A surface that sets charged side chains beside exposed hydrophobic ones poses a chemical problem: a binder has to cover the greasy parts while giving a partner to each polar group it takes out of water. Here that surface belongs to a DNA primase from Methanomicrobiales, and the binder is an antibody Fv. All structures and binding effects described are computed predictions, not measurements.

Target sequence: MTEDPITRLHDLVRRYTTASVLPDIGSYRPITGQKPGQCIFRGCTEPIAWEDARGGNFLCEGHYLVMKQWFADARKGLMPGSAAALFSQDPESR

Starting Fv: VH: QVQLVQSGAEVKKPGASVKVSCKAFGYNFTSYLIHWVRQAPGQGLEWVGWIPIPDNKTNYAQKFQGRVTMTRDTSISTAYMELSRLRSDDTAVYYCARTKLGRYYALIWGQGTMVTVSS VL: DIQMTQSPSSVSASVGDRVTIACRASESVEDELNWYQQRPGKAPQLLIYAASKLASGVPSRFSGSGSGTDFTLTINSLQPEDFATYYCQQDYSKEDTFGGGTKLEIK

This is the structural model for those sequences.
């Protein structure tokens, strides 16, 4: 396990999604109609809500927010996924 | 109440150093990030840097690299900013500010500390 | 680093007016753009985060829009307490940067 945020980001994507390369999360746009497809998170059955610019790579709303947070953390030099521990029991989150 | 209380005003000569403190109240100090932002008299806001309290992996604006050090003492819930080799254009109000959890914008601001550098 | 350019640097307006303030980033910051209000002698306060979302307790006469490089803060029906200096700020990159500020003065 490396301490580099970018390497951690690759590990999370490889572990939790079907993506073979890092998604370009900034390219995702809302889906404005019905489309066949499945969220790239493994085992997700939630309705798709976001599609990447190349097309065909989908995220549900919840997983879009998760992945967006992973990428934001990495851009700031923080370990992706570690922010989930920071959200627990914060009074301001209610 | 969540608040940040900063140390008092400082008067320094050019070439000296200053260390400003920022004591946190009312929240879990070790879960958040602290920004330091300064404002020269009559001027705009300038980001100095930040310290993620959990991992201490500081990041400084390039113009302050080599002159600023940000630290924390979690036993007393206090963050510090030290600026060395002071010059007259370092005269400013220095603010500490805490983020919202999971965000990077400054939500809770200290009252500011005036640092005056004059010969 | 990402430079933030605010315009205008100052504006004079009357209570009840509508004012818009622009902020341009030198490169895309997606929606990671925040707006702060600073009253004289006070610390800044968050108004808008993520380009368009109102911070808790901020009146609905404030709104933000834009993405990428071009952003706008709009204040509808100015109130006396709105005469202050406004700053945009990106938190997209490792180094945060503020715009130069816009001072809103009573006419």
């Amino acid at each position: 396990m490396t301490e580099d945020p970018i390497t951690r980001l690759h590990d999370l994507v490889r572990r939790y999604t079907t993506a073979s390369v890092l998604p370009d999360i900034g390219s995702y746009r809302p889906i404005t109609g019905q489309k066949p497809g499945q969220c790239i998170f493994r085992g997700c059955t939630e309705p798709i809500a976001w599609e990447d610019a190349r097309g065909g790579n989908f995220l549900c709303e919840g997983h879009y927010l998760v992945m967006k947070q992973w990428f934001a953390d990495a851009r700031k030099g923080l370990m992706p996924g570690s922010a989930a521990a920071l959200f627990s029991q914060d009074p301001e989150s209610r | 109440q969540v608040q940040l209380v900063q140390s008092g005003a400082e008067v320094k000569k050019p070439g000296a150093s200053v260390k400003v403190s920022c004591k946190a109240f009312g929240y879990n100090f070790t879960s958040y990030l602290i920004h330091w932002v300064r404002q020269a008299p009559g001027q705009g806001l300038e980001w100095v840097g930040w310290i993620p309290i959990p991992d201490n992996k500081t990041n400084y604006a390039q113009k302050f690299q080599g002159r600023v050090t940000m630290t924390r003492d979690t036993s007393i819930s206090t963050a510090y900013m030290e600026l060395s080799r002071l010059r007259s254009d370092d005269t400013a109000v220095y603010y500490c500010a805490r983020t919202k959890l999971g965000r990077y914008y400054a939500l809770i601001w200290g009252q500011g500390t005036m640092v005056t550098v004059s010969s | 680093d990402i430079q933030m350019t605010q315009s205008p640097s100052s504006v004079s307006a009357s209570v009840g007016d509508r004012v818009t303030i622009a902020c341009r980033a030198s490169e895309s910051v997606e929606d990671e753009l925040n707006w702060y209000q600073q009253r004289p002698g006070k610390a800044p306060q968050l108004l808008i985060y993520a380009a368009s979302k109102l911070a808790s307790g901020v009146p609905s006469r404030f709104s933000g829009s834009g993405s990428g490089t071009d952003f706008t803060l709009t204040i509808n029906s100015l109130q006396p307490e709105d005469f202050a200096t406004y700053y945009c700020q990106q938190d997209y990159s490792k180094e945060d940067t503020f715009g130069g500020g816009t001072k809103l003065e009573i006419k």

Binder residues are marked HC (heavy chain) or LC (light chain), and numbering runs sequentially along each chain. Each variant is made from, and compared with, the template, meaning the best design so far.

In the starting model, HC Trp50 and HC Tyr104 lie against target Lys76 and Leu78. LC Asp31, Glu32 and Asp96 form salt bridges with target Lys68, Arg75 and Lys76, respectively, while HC Leu101 covers target Leu86, Phe87 and Asp90.

Carrying HC L33K and HC L107P, the binder is predicted to bind far more weakly than the template. The leucines only graze target Leu78 and Glu92, respectively, and the variant cannot be placed reliably on the target. Such light contacts hardly explain the loss; a partly buried charge or a backbone-restricting proline may distort the binder itself.

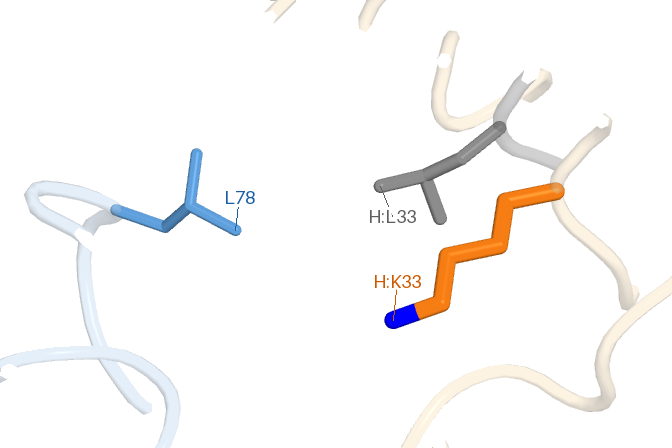
HC L33K is shown near target Leu78, with the old side chain gray, the new one orange and the target blue. The close-ups each come from a single predicted structure, whose polar contacts are dashed; a bond that most other predictions lack is treated as absent in the text.

The LC K94W variant's predicted affinity falls sharply. In CDR-L3, LC Lys94 rests against target Lys76, amid neighbors that hydrogen-bond to that residue through their backbones. No dependable binding mode emerges with tryptophan, whose bulk may disrupt this closely fitted loop.

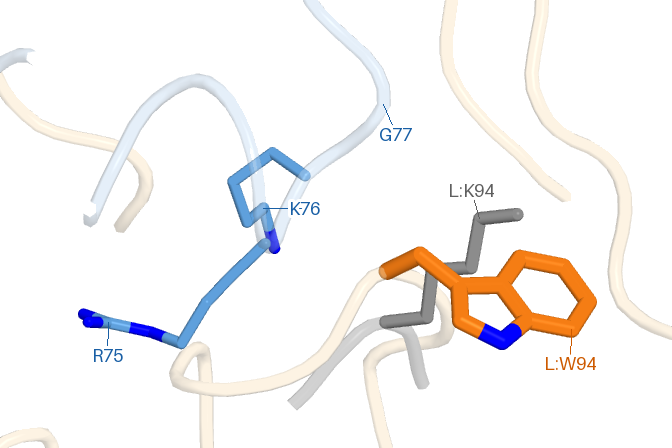
LC K94W is shown with target Arg75, Lys76 and Gly77.

LC K94Y is predicted to give looser binding than the template. The same contact with target Lys76 is at stake, and the complex is again uncertain. Tyrosine costs less than tryptophan, which suggests that a slender, flexible chain fits here and that rings interfere more as they grow.

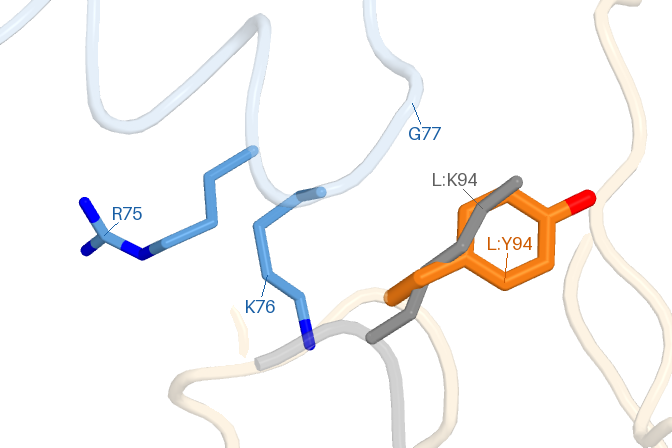
LC K94Y is shown with target Arg75, Lys76 and Gly77.

The computed outcome of HC Y104L is a loss of binding. This CDR-H3 tyrosine nestles among target Ala72, Lys76 and Leu78 and hydrogen-bonds to target Asp73. Leucine, which yields no reliable pose, lacks both the flat ring and the hydroxyl, so hydrophobicity alone appears insufficient.

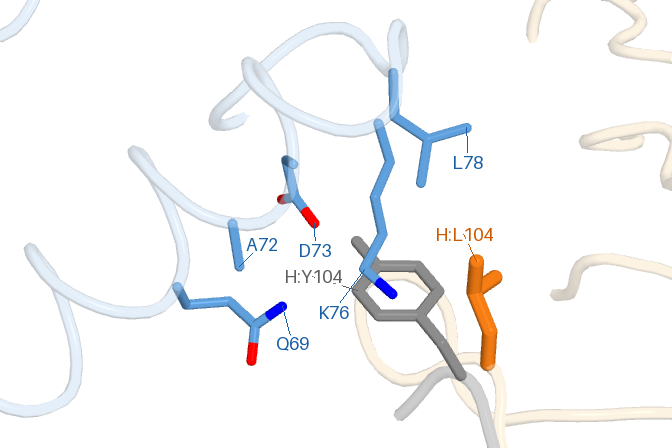
HC Y104L is shown among target Ala72, Asp73, Lys76 and Leu78.

With HC S31K and LC D91G, the binder is impaired in predicted binding. HC Ser31 only brushes target Leu86, whereas the backbone of LC Asp91 hydrogen-bonds to target Lys76. The variant's contacts are uncertain. Glycine keeps the backbone groups but may loosen the loop that positions them, although the new lysine could also be responsible.

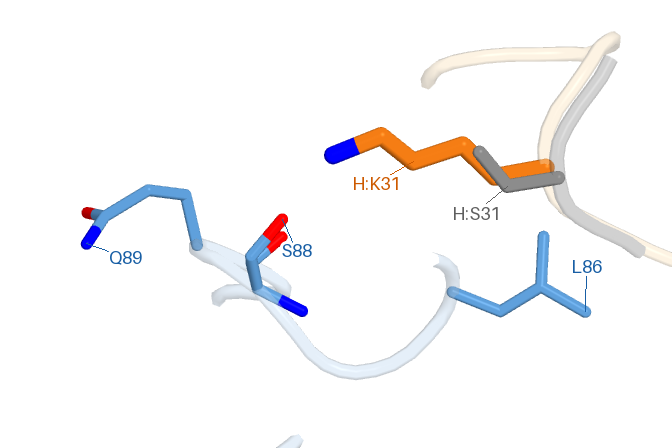
HC S31K is shown near target Leu86, Ser88 and Gln89, with the variant overlaid on the earlier design's pose.

Modelled affinity for the variant with HC S31W and LC E32W is roughly maintained. HC Trp31 trades the serine's faint contact for packing against target Pro91. LC Trp32 gives up the salt bridge to target Arg75 and lies against target Lys68 and Ala72. HC Leu33 also settles against target Leu78, and HC Tyr104 bonds to the backbone of target Asp73. These additions may merely offset the lost charge pair, and the template stays.

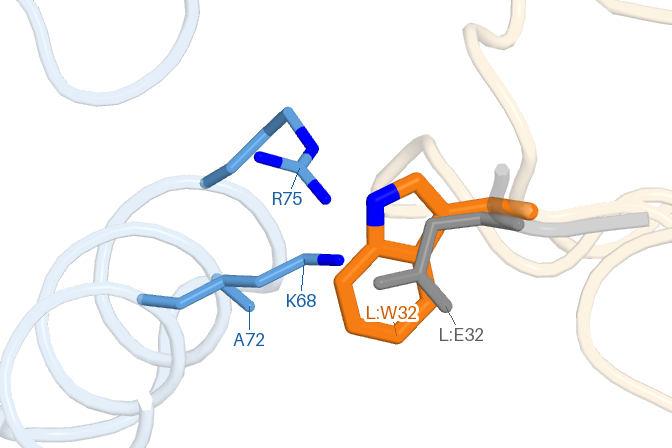
LC E32W is shown with target Lys68, Ala72 and Arg75.

HC Y32K with HC L101V is predicted to be about indistinguishable from the template, and is not kept. HC Lys32 turns a hydrogen bond with target Asp90 into a salt bridge. The shorter HC Val101 loses leucine's packing and only skims target Ala85, while the bridge from LC Glu32 to target Arg75 disappears. Gains and losses plausibly cancel.

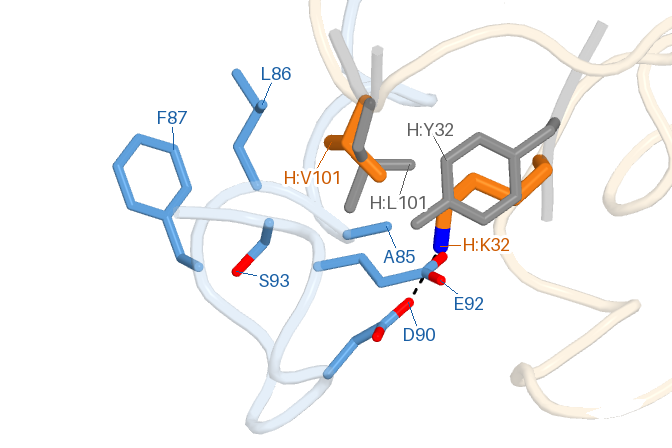
HC L101V and HC Y32K are shown with target Ala85, Leu86, Phe87 and Asp90.

The outcome of HC L101R with LC A55N is a predicted gain in binding. Where leucine offers only packing, HC Arg101 hydrogen-bonds to the backbone of target Ala85 and Leu86 and lies along target Leu86, Gln89 and Asp90. The gain comes despite loss of the bridge between LC Glu32 and target Arg75. LC position 55 makes no lasting contact before or after, so arginine's long stem and polar tip are the likelier cause, though neither substitution is tested alone. Both enter the template.

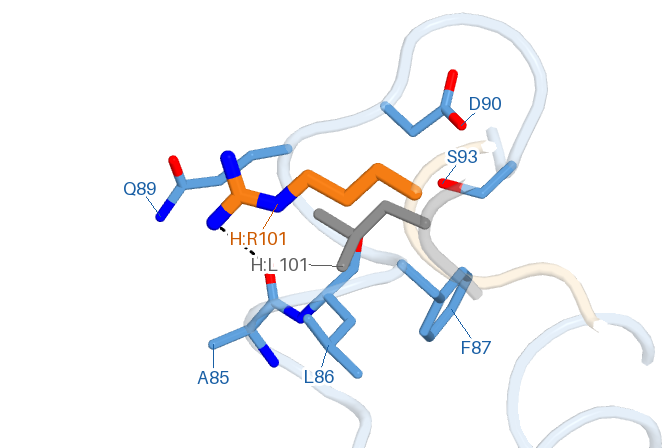
HC L101R is shown with target Ala85, Leu86, Gln89 and Asp90.

Carrying LC E30N and LC E32W, the binder is expected to bind less well than this template. The two CDR-L1 glutamates lightly touch target Arg75, along with target Gly26 and Lys68, respectively. LC Asn30 holds no steady contact, and LC Trp32 again meets target Lys68 and Ala72; HC Lys100 also reaches target Ser93. Removing two acids beside a basic patch may cost more attraction than the packing repays.

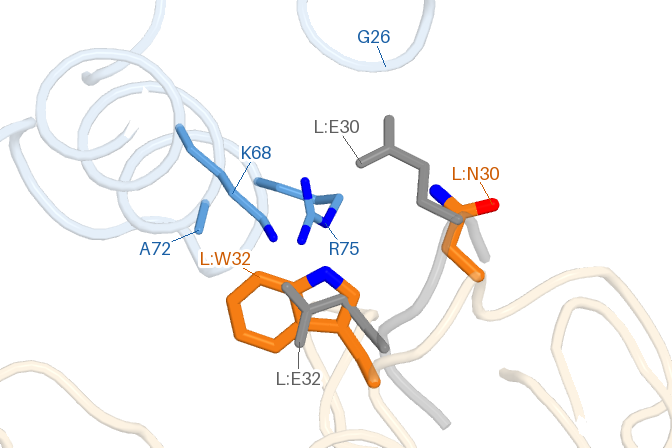
LC E32W and LC E30N are shown with target Gly26, Lys68, Ala72 and Arg75.

For HC W50T with LC Y92D, computed affinity drops steeply. HC Trp50 covers target Lys76 and Leu78, and LC Tyr92 holds target Arg75 through packing and a backbone hydrogen bond. No trustworthy pose remains. The loss of broad aromatic surfaces is a likely cause, but their shares cannot be separated.

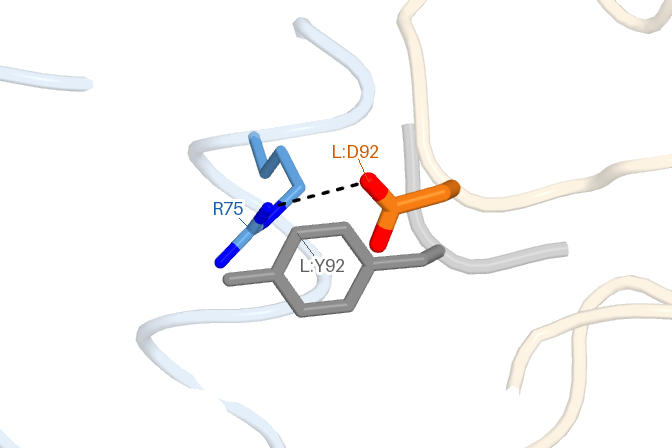
LC Y92D is shown beside target Arg75.

HC N59L with HC Y104W is predicted to bind far more loosely than the template. Leucine cannot reproduce the side-chain hydrogen bond from HC Asn59 to the backbone of target Lys76. Tryptophan lacks the hydroxyl that HC Tyr104 offers target Asp73, and may be too large for the space. With no settled pose, either explanation remains possible.

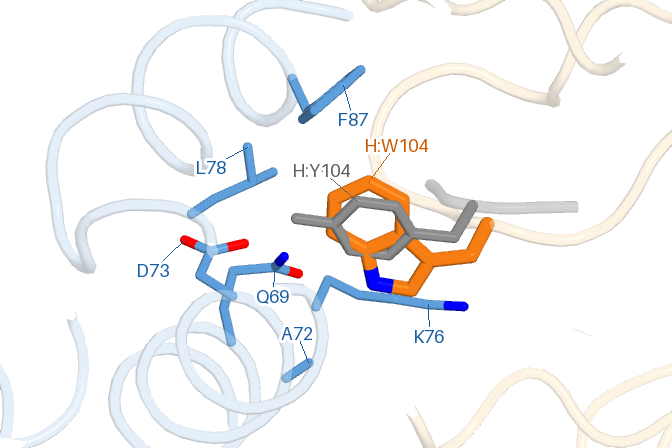
HC Y104W is shown among target Ala72, Asp73, Lys76 and Leu78.

The modelled outcome of HC P52Y with HC R103K is stronger binding, and both are carried forward. HC Tyr52 contacts target Leu78, as proline does, and HC position 103 stays in marginal contact with target Gln69. The differences arise nearby: HC Lys57 now leans on target Leu78, and HC Arg101 forms a salt bridge with target Asp90. The benefit may therefore come indirectly, from how the loops sit.

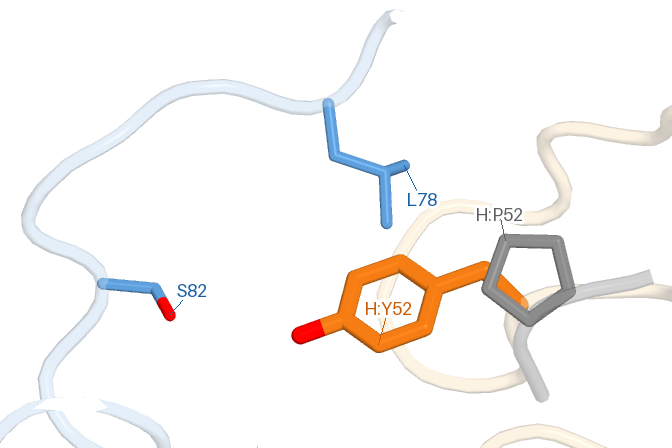
HC P52Y is shown with target Leu78 and Ser82.

With HC K57T and HC G102N, the binder is essentially unchanged in predicted binding, and the template stands. HC Thr57 preserves the contact with target Leu78, and HC Asn102 keeps the backbone hydrogen bond to target Gln69. Neither interaction seems to need the original side chain in this pose.

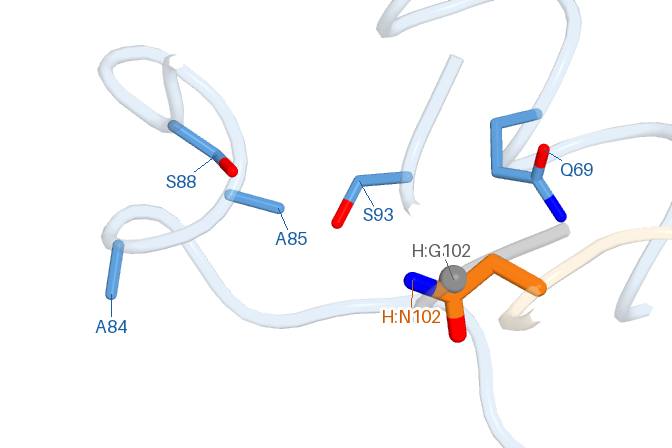
HC G102N is shown with target Gln69, Ala84, Ala85 and Ser88.

The HC R101I variant's expected affinity holds about level. Isoleucine exchanges the salt bridge to target Asp90 for packing against target Leu86, Phe87 and Asp90. This mixed stretch apparently accepts a charged or a sufficiently large aliphatic partner. Arginine stays in the template.

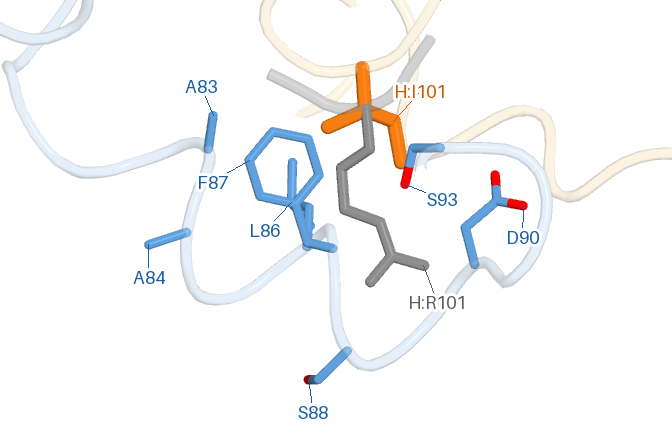
HC R101I is shown with target Leu86, Phe87 and Asp90.

HC Y104A is predicted to bind much more loosely than the template. Alanine gives up the tyrosine's packing and its hydrogen bond to target Asp73, keeping only a glancing contact with target Lys76. The binder shifts, and a restored bridge from LC Glu32 to target Arg75 does not compensate. Together with the leucine result, this suggests that the site needs tyrosine's combination of shape and polarity.

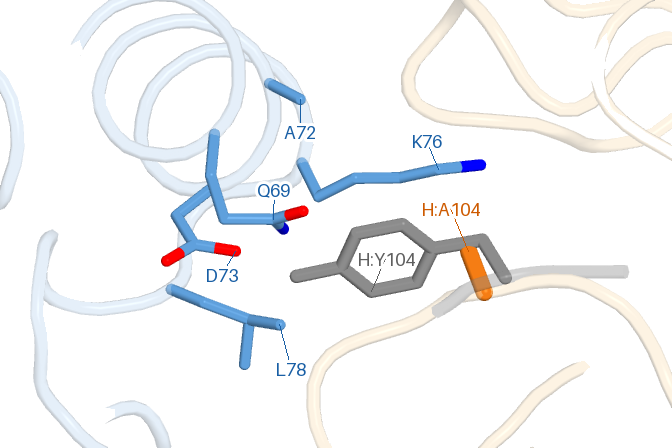
HC Y104A is shown among target Ala72, Asp73, Lys76 and Leu78.

The outcome of HC Y52D is a computed gain in binding, making this variant the template. Aspartate still sits against target Leu78, but the binder repositions. HC Lys57 gains a hydrogen bond to the backbone of target Gly77, HC Arg101 leaves target Asp90 to lie against target Asp73 and Leu78, and HC Gly102 releases target Gln69. An acid is no obvious partner for leucine, so the benefit probably comes from the rearrangement that this smaller, charged residue allows.

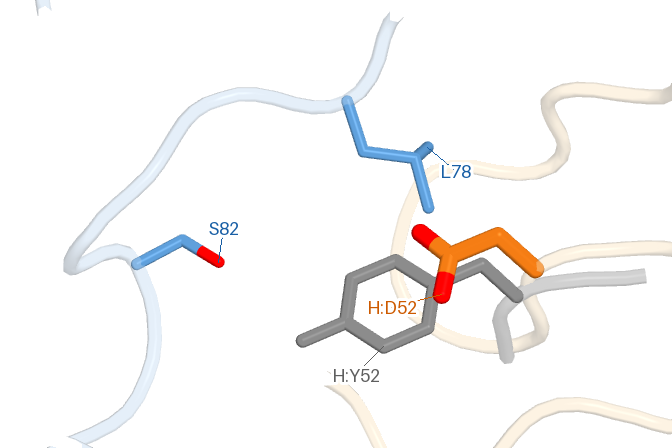
HC Y52D is shown with target Leu78 and Ser82.

Carrying HC R101Y, the binder is impaired in modelled binding. Besides touching target Asp73 and Leu78, the template's arginine hydrogen-bonds to target Ser82 and the backbone of target Met79. Tyrosine lies instead against target Gln89, Asp90 and Pro91. The backbone of HC Gly102 switches from target Asp73 back to Gln69, and LC Lys94 loses contact with target Lys76. The ring apparently cannot sustain the arrangement that arginine supports.

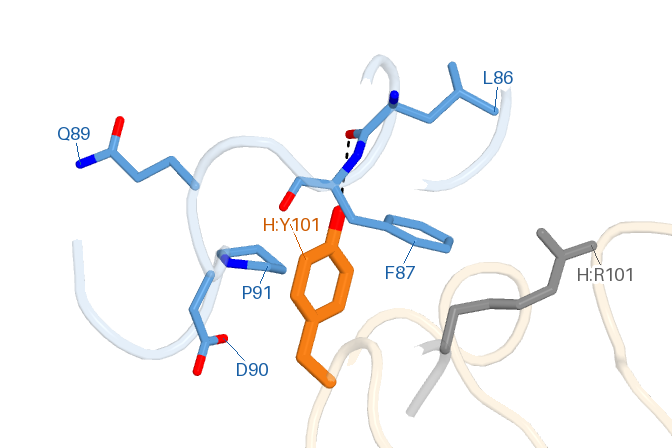
HC R101Y is shown near target Gln89, Asp90 and Pro91, with the old binder overlaid on the new pose.

The best design overall carries HC P52D, HC L101R, HC R103K and LC A55N relative to the start. It is predicted to bind far better than the starting Fv, with moderate confidence in the modelled interface.

Final Fv: VH: QVQLVQSGAEVKKPGASVKVSCKAFGYNFTSYLIHWVRQAPGQGLEWVGWIDIPDNKTNYAQKFQGRVTMTRDTSISTAYMELSRLRSDDTAVYYCARTKRGKYYALIWGQGTMVTVSS VL: DIQMTQSPSSVSASVGDRVTIACRASESVEDELNWYQQRPGKAPQLLIYAASKLNSGVPSRFSGSGSGTDFTLTINSLQPEDFATYYCQQDYSKEDTFGGGTKLEIK

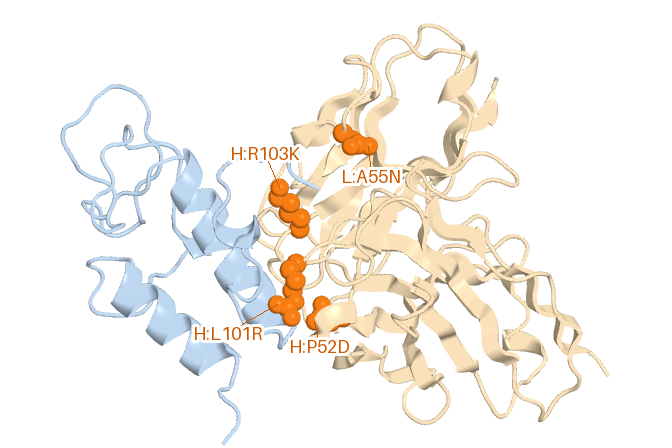
The final complex is shown with the target pale blue, the binder pale orange and the side chains that differ from the start as orange spheres.

The predictions favor a binder built around target Lys76 and Leu78. HC Tyr104 is the clearest requirement, pairing a ring for this patch with a hydroxyl for target Asp73. HC Trp50 and LC Tyr92 also appear worth keeping, though they are tested only together. CDR-L3 does best with its backbone contacts intact and a slender lysine at LC position 94, while the acids at LC positions 30, 31, 32 and 96 complement target Lys68, Arg75 and Lys76.

In the heavy chain, the models prefer a small aspartate at position 52 together with arginine at 101, which both packs and donates hydrogen bonds. HC positions 57 and 102 tolerate change, at least in the earlier pose. The predictions argue against replacing HC Tyr104, placing rings at LC 94 or HC 101, or stripping acids from CDR-L1 in pairs. Less certainly, they also disfavor a charge at HC 33, proline at HC 107 and glycine at LC 91, any of which may disturb the shape of the binding loops.